# Side-chain substitutions in a minibinder against an isochorismatase-like domain-containing protein

The target, from an isochorismatase-like domain-containing protein, had the sequence: MVLLVVDTQKALVNDELYNYNEFIDNIQLLIKKARENNVEVIYVVHDDGNGSGLTKGTDGFEVFEKFKPLSNEKLFVKSVNSAFKDTGLVEYLAENNEKDIIIVGLQTDKCINATVISGFEYGFNLIVPAFANSTINNNYMDSQKSYRYYNEFMWHERYAECISIEETIKRMDS

The starting design was a 79-residue minibinder: GSAIPALFLFIFSTLLALANPGSDLYRYLRRQLRMYNRIAKAAREEGKSDGEIDEALRQFSERAFRKLPRYLERAAREQ

A model of the two together, with the target as the first chain:
């Protein structure tokens, strides 16, 4: 079992996110509990390449300080929405015989969605903890409706186990 | 230093050699050994003191030992 922390980069972490304070607290708690249970914490960051806020080498590219990786923790770089495409992450998980992935981070309707769907198709067992992913308003839905559409309808019982923080922590301890 | 990290390496490596590769026990043992080695390597590369390294590895090893009985029981029920 691994905890996958996706795109929690400084440029993307701000108070426009749905349920911002709880989102921050929940990811901090899950990282802490993963480490306390010897569950590997893996980071994925997006490199947009062209100086549009997520360019490697800029401050906005860096992982948000409250989620800072430890020196022993792996970080993978992606250039598309899925965390699995051309990142080496699938190979790393297969090499280590890891099949259970807890997915947290940003953004619900973009990189998290792409990662949930592609992870399911790779045959991983996915856990999506409640209120540990978030997004901003888009042209079709406000951030709350977008969050609920994916977590309560799109993913739930189709692609992932969408469960509480408490149940996720219980699964880390099993 | 503590004897806990040395005991962890001996017990987990020995059990890994004996465990069924398809079992939850095997996956658990292998994961713990991998994480242990990576913590040790990263701490040395950062120039941490021997005392800091020993404490981090002791804490990791104790957490790994805490869960081990569940995996052993699971493996015993599968026999």
């Amino acid at each position: 079992m691994v905890l996958l922390v996706v795109d929690t980069q400084k440029a993307l972490v701000n108070d426009e996110l749905y349920n911002y304070n709880e989102f921050i607290d929940n990811i901090q708690l899950l990282i802490k509990k993963a480490r306390e249970n010897n569950v590997e914490v893996i980071y994925v960051v997006h490199d947009d390449g062209n100086g549009s806020g997520l360019t490697k080498g800029t401050d906005g590219f860096e992982v948000f300080e409250k989620f800072k990786p430890l020196s022993n923790e792996k970080l993978f770089v992606k250039s598309v929405n899925s965390a699995f495409k051309d990142t080496g992450l699938v190979e790393y998980l297969a090499e280590n015989n890891e099949k259970d992935i807890i997915i947290v981070g940003l953004q619900t309707d973009k990189c998290i969605n792409a990662t949930v769907i592609s992870g399911f198709e790779y045959g991983f067992n996915l856990i999506v903890p409640a209120f540990a992913n978030s997004t901003i308003n888009n042209n079709y839905m406000d951030s709350q409706k977008s969050y609920r559409y994916y977590n309560e309808f799109m993913w739930h019982e189709r692609y992932a186990e969408c469960i509480s923080i408490e149940e996720t922590i219980k699964r880390m301890d099993s | 230093g503590s004897a806990i990290p040395a005991l962890f390496l001996f017990i987990f490596s020995t059990l890994l050699a004996l465990a069924n590769p398809g079992s939850d026990l095997y996956r658990y043992l292998r994961r713990q050994l991998r994480m242990y080695n990576r913590i040790a390597k990263a701490a040395r590369e950062e120039g941490k003191s021997d005392g800091e390294i020993d404490e981090a590895l002791r804490q990791f090893s104790e957490r790994a030992f805490r869960k081990l009985p569940r995996y052993l029981e699971r493996a015993a029920r599968e026999q």

The site was largely polar and built mostly from loops. The binder's second helix ran from target Asn96, Asn97 and Glu98, past Asn38 and Glu40, to Ser71 and Asn72. Its third helix lay against target Arg35 to Asn38 and the target's C-terminus.

All structures and binding outcomes described here were computed, and none was measured. A script chose the substitutions, making each variant from the best design so far, against which it was then compared.

## 1. Phe60→Glu

The Phe60→Glu variant was predicted to bind far less strongly than the starting design. Phe60, in the binder's third helix, had rested against target Asn38 and hydrogen-bonded to it through the backbone. With glutamate the binder could not be placed reliably, so no new contacts could be read. A charged group may have been a poor replacement for a broad nonpolar ring.

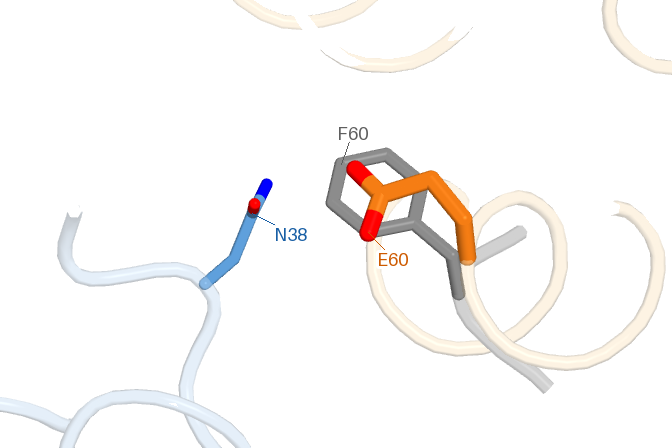
Phe60→Glu, with the old side chain in gray, the new one in orange and target Asn38 in blue. Here and below, any dashes link polar atoms that lie close in one sampled model; the text counts only contacts that most of the models share.

## 2. Pro21→Glu + Arg38→Asn

The Pro21→Glu + Arg38→Asn substitutions boosted predicted affinity and were carried forward. Glu21, in a binder loop, made a backbone hydrogen bond to target Asn97, where proline had made no lasting contact. In the second helix, binder Arg38 had formed a salt bridge with target Glu40 and engaged Asn72, Lys74 and Tyr92, all of which asparagine only grazed. Binder Gln32 and Arg34, however, gained contacts with target Asn38 and Tyr92, respectively. Removing a positive charge beside target Lys74 may have helped, but neither substitution was tested alone.

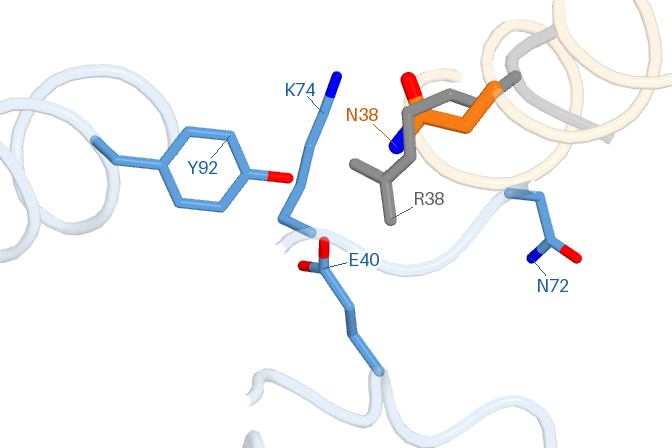
Arg38→Asn beside target Glu40, Asn72, Lys74 and Tyr92.

## 3. Phe60→Thr

With Phe60→Thr, modelled binding came out far weaker than for the best design so far. Threonine kept the backbone hydrogen bond to target Asn38 and added a side-chain bond, but the ring's packing disappeared, and binder Gln32 and Arg63 lost hydrogen bonding to that same residue. Together with the glutamate result, this suggested that position 60 needed nonpolar bulk more than an extra polar group.

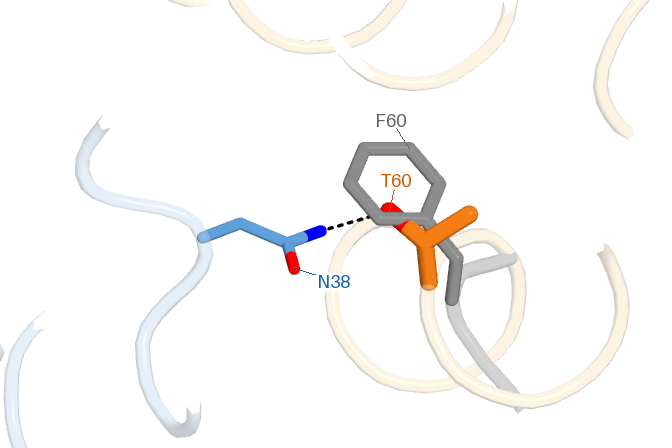
Phe60→Thr beside target Asn38.

## 4. Gln32→Met + Arg63→Pro

The prediction for Gln32→Met + Arg63→Pro suggested much poorer binding. In the second helix, Met32 still lay against target Asn38 but lacked glutamine's hydrogen bonds to it. In the third, Arg63 had contacted target Glu36 and hydrogen-bonded to Asn38, whereas proline scarcely reached either. Proline also tends to disrupt helices, so either substitution could have been costly.

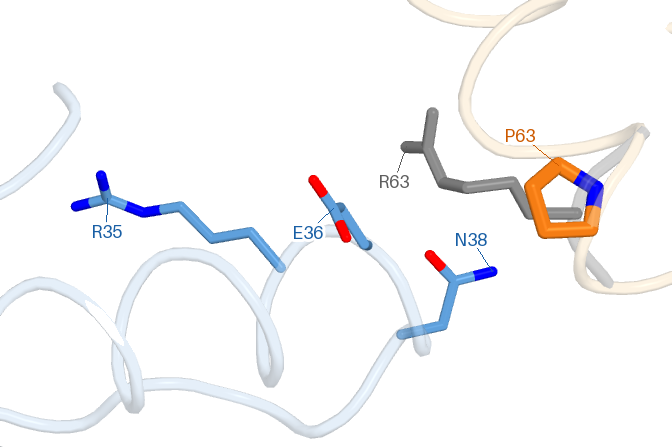
Arg63→Pro beside target Arg35, Glu36 and Asn38.

## 5. Tyr26→Asp + Tyr28→Phe

The Tyr26→Asp + Tyr28→Phe variant was expected to bind more strongly and became the best design so far. Both positions lay in the second helix. Tyr26 had only brushed target Asn97, while aspartate, a good acceptor for an amide, formed a hydrogen bond with it. Position 28 made no consistent target contact with either ring. The new bond may have outweighed the contacts lost by binder Arg30 and Lys67, although an effect of Phe28 within the binder could not be excluded.

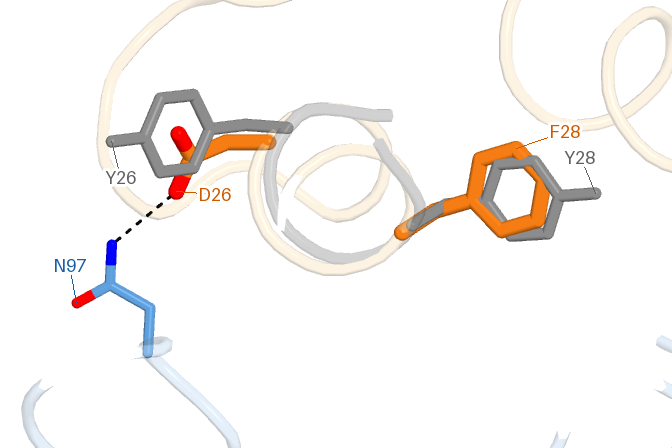
Tyr26→Asp + Tyr28→Phe, shown with target Asn97.

## 6. Arg30→Gln + Arg31→Val

The Arg30→Gln + Arg31→Val substitutions, both in the second helix, compromised predicted affinity. Gln30 exchanged packing against target Asn96 and Asn97 for a hydrogen bond to Asn97, while binder Asp26 lost its own. Arg31 had touched target Met1 and formed a salt bridge with Glu98, neither of which short, nonpolar valine maintained. That loss was a plausible cause, though not separable from the change at position 30.

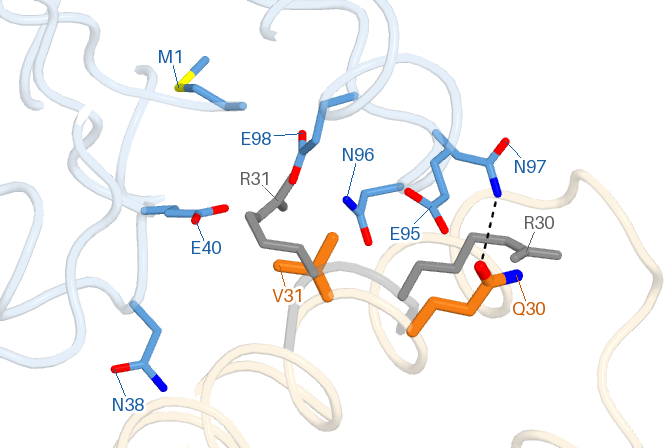
Arg30→Gln + Arg31→Val among target residues including Met1, Asn96, Asn97 and Glu98.

## 7. Glu21→Met

With Glu21→Met, computed binding came out about equal to that of the best design so far, and glutamate was retained. By this stage the binder's loop glutamate only skimmed target Asn97, and methionine found no regular partner. The charge at this position therefore appeared to matter little.

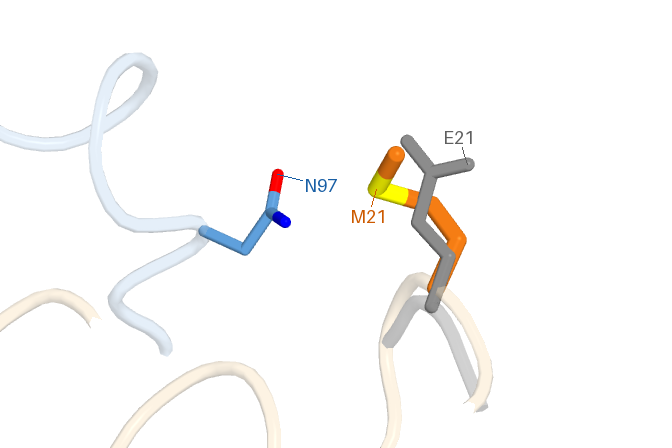
Glu21→Met, shown with target Asn97.

## 8. Arg27→Asp + Gln32→Gly

Modelling Arg27→Asp + Gln32→Gly suggested much poorer binding. Arg27, in the second helix, had leaned on target Asn97 and Lys99 despite sharing the lysine's charge. Aspartate removed that repulsion but hardly reached the target. Gly32 gave up glutamine's contacts with target Asn38, and binder Phe60 lost its backbone bond there. Shorter reach at both positions, and glycine's low helix propensity, may all have contributed.

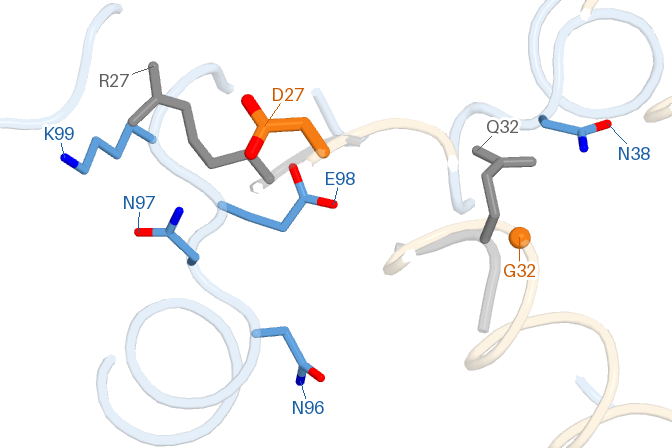
Arg27→Asp + Gln32→Gly among target residues including Asn38, Asn97 and Lys99.

## 9. Lys67→Thr

The Lys67→Thr variant was predicted to bind less strongly. From the third helix, lysine had hydrogen-bonded to the backbone of target Asn37 and Met172, whereas threonine made no sustained contact. It was presumably too short to reach those carbonyls, and a new bond from binder Arg31 to the backbone of target Asn38 apparently did not compensate.

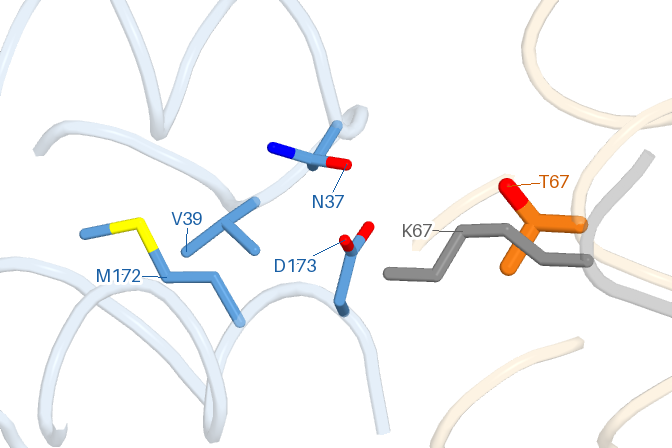
Lys67→Thr beside target Asn37, Val39, Met172 and Asp173.

## 10. Asn38→Glu + Ile39→Ser

The Asn38→Glu + Ile39→Ser substitutions in the binder's second helix sharply reduced predicted affinity. Both original side chains had rested on target Asn72. Glu38 gained a salt bridge with target Lys74 but also sat near the negative charge of target Glu40, while Ser39 replaced packing with a hydrogen bond to Asn72. Repulsion, lost packing or both may have outweighed the new polar contacts.

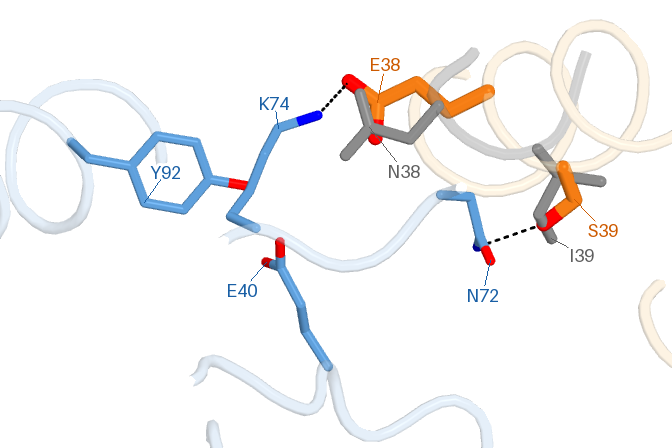
Binder Asn38→Glu + Ile39→Ser beside target Glu40, Asn72, Lys74 and Tyr92.

## 11. Arg34→Tyr

With Arg34→Tyr, modelled binding came out weaker than for the best design so far. Arg34, in the second helix, had formed salt bridges with target Glu40 and Glu98, and had both packed against and hydrogen-bonded to Tyr92 and Asn96. Tyrosine kept only the contacts with Tyr92. Binder Arg31 picked up target Glu40 and Asn96, yet this acidic patch seemed to prefer a positive charge at position 34 itself.

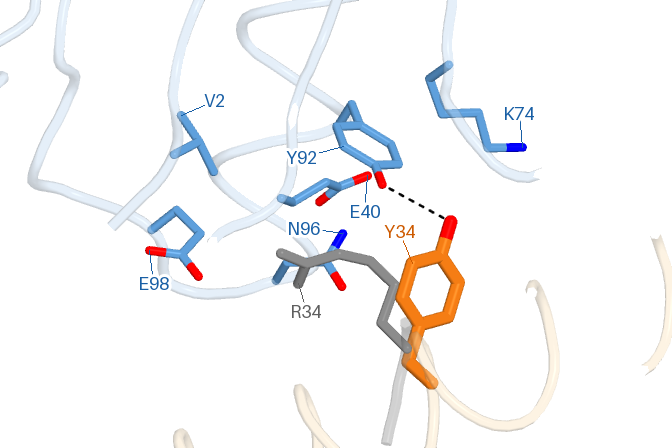
Arg34→Tyr among target residues including Glu40, Tyr92, Asn96 and Glu98.

## 12. Arg63→Gln

The calculation for Arg63→Gln suggested poorer binding. This third-helix arginine had lain against target Glu36 and hydrogen-bonded to target Asn38. Glutamine instead bonded to the Glu36 backbone and packed against Asn38. That exchange did not clearly explain the decline, although losing a positive charge near Glu36 may have mattered.

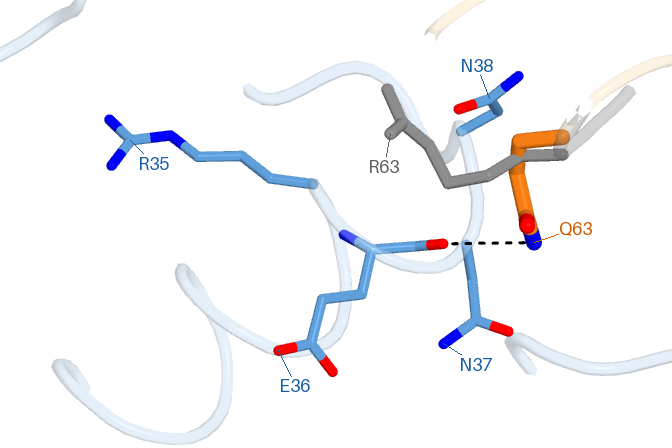
Arg63→Gln beside target Arg35, Glu36, Asn37 and Asn38.

## 13. Asp26→Leu + Arg34→His

The Asp26→Leu + Arg34→His variant was expected to bind less strongly. Leucine could not keep aspartate's hydrogen bond to target Asn97. Histidine preserved the contacts with target Tyr92 and Asn96 but, being shorter and mostly neutral, made no salt bridges with Glu40 and Glu98. Binder Arg27 and Arg31 formed new bridges to target Asp100 and Glu40, respectively. The outcome was consistent with a preference for arginine at position 34, though the substitutions were not separated.

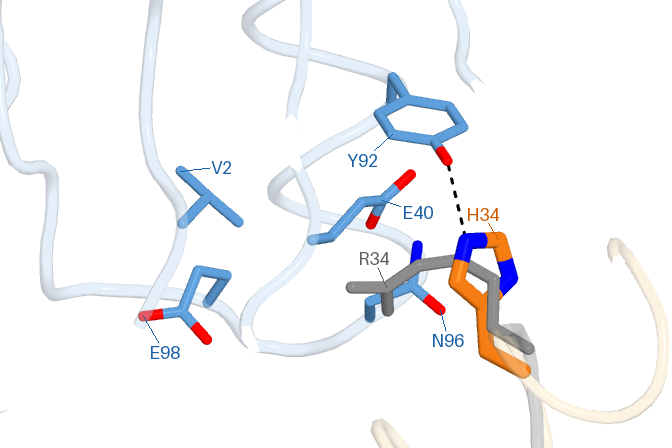
Arg34→His beside target Val2, Glu40, Tyr92, Asn96 and Glu98.

## 14. Met35→His + Lys67→His

The Met35→His + Lys67→His substitutions severely compromised predicted affinity. Met35, in the second helix, had lain across target Asn38, Val39 and Glu40, and binder Lys67 had reached the backbone of target Asn37 and Met172. No dependable arrangement of the complex emerged, so new contacts could not explain the result. Histidine may have lacked the reach and flexibility of either original side chain.

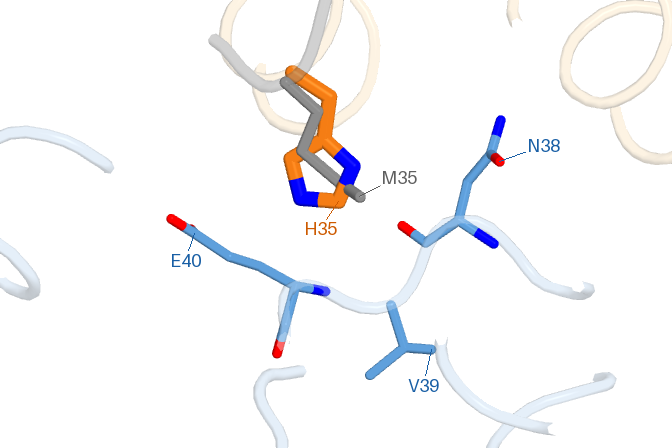
Met35→His, shown with target Asn38, Val39 and Glu40.

## 15. Arg31→Gln

With Arg31→Gln, computed binding came out stronger than for the best design so far, and the substitution was kept. Arginine's salt bridge with target Glu98 and packing against Met1 gave way to hydrogen bonds with Glu98 and the Met1 backbone. Further along the second helix, binder Asn38 gained a hydrogen bond to target Tyr92. Position 31 thus seemed to favor well-placed hydrogen bonding, which valine could not have supplied, over charge.

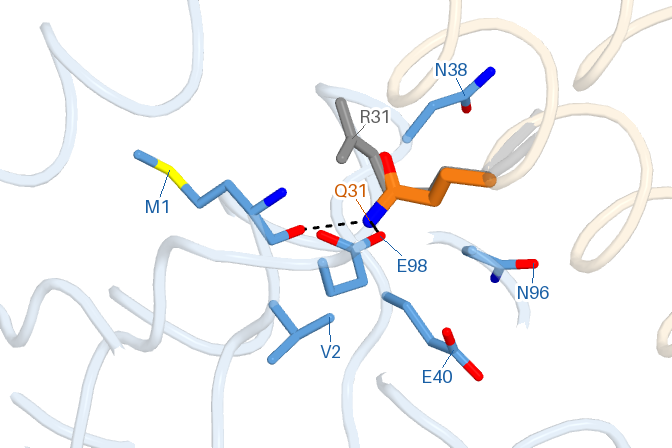
Arg31→Gln among target residues including Met1, Val2 and Glu98.

## 16. Ala42→Asn + Glu46→Tyr

Modelling Ala42→Asn + Glu46→Tyr suggested much poorer binding. Late in the second helix, Asn42 kept alanine's packing against target Ser71 and Asn72 and added a bond to the Ser71 backbone, while Tyr46 replaced glutamate's hydrogen bond to Ser71 with packing. These local changes hardly explained so large a decline. However, binder Arg34 lost its bridge to target Glu40 and its hydrogen bond to Tyr92, hinting that the added bulk had shifted the helix.

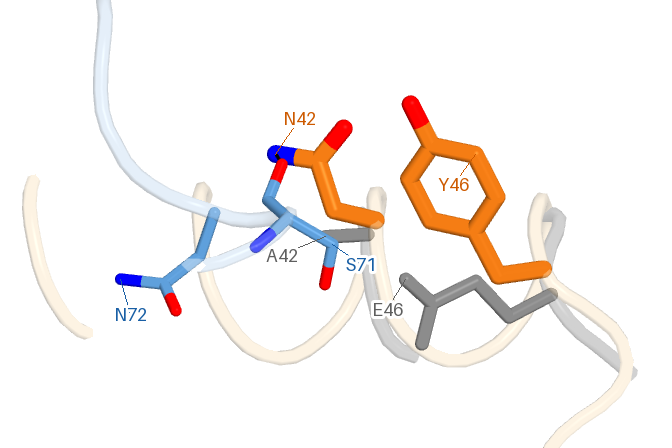
Ala42→Asn + Glu46→Tyr beside target Ser71 and Asn72.

## 17. Gln32→Met + Met35→Arg

The Gln32→Met + Met35→Arg variant was predicted to bind far less strongly. It replaced the second-helix side chains that had hydrogen-bonded to target Asn38 and covered target Asn38 to Glu40. The binder's position became too uncertain for contacts to be assigned. Loss of the amide, of the nonpolar cover, or of both may have been responsible.

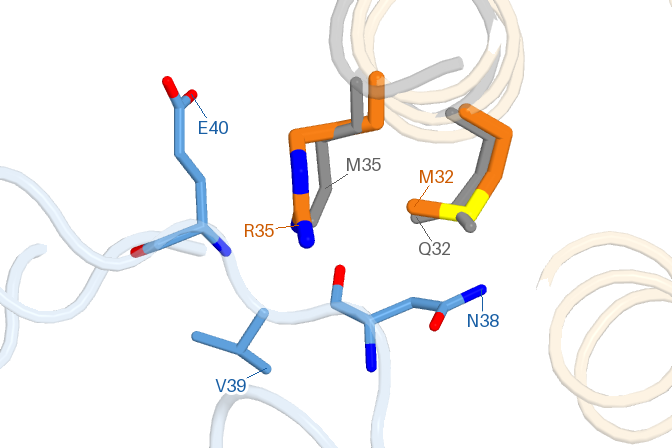
Gln32→Met + Met35→Arg, shown with target Asn38, Val39 and Glu40.

## The final design and the target's preferences

The best design overall was variant 15, which carried Pro21→Glu + Tyr26→Asp + Tyr28→Phe + Arg31→Gln + Arg38→Asn. Its interface was modelled with confidence, and its predicted binding was far better than that of the starting design.

Its sequence was: GSAIPALFLFIFSTLLALANEGSDLDRFLRQQLRMYNNIAKAAREEGKSDGEIDEALRQFSERAFRKLPRYLERAAREQ

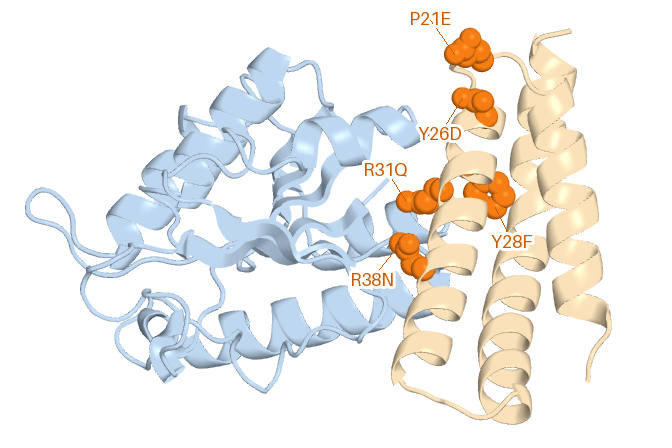
The final complex, with the target in pale blue, the binder in pale orange and the side chains that differ from the start as orange spheres.

The predictions favored a binder that surrounded target Asn38 with both packing and hydrogen bonds. Single substitutions supported a large nonpolar ring at binder position 60 and arginine at 63, while the case for glutamine at 32 and methionine at 35 rested on paired substitutions. Long, positive side chains were also preferred at 34, between target Glu40 and Glu98, and at 67, reaching the target backbone. A neutral amide did better than arginine at 31. Less certainly, the predictions favored asparagine at binder position 38 and aspartate at 26, facing target Asn97, whereas position 21 accepted glutamate and methionine alike.

The predictions argued against polar replacements for binder Phe60 and against shorter, uncharged residues at 34, 63 and 67. Paired substitutions also cautioned against proline or glycine within the contacting helices, a negative charge beside target Glu40, and added bulk facing target Ser71.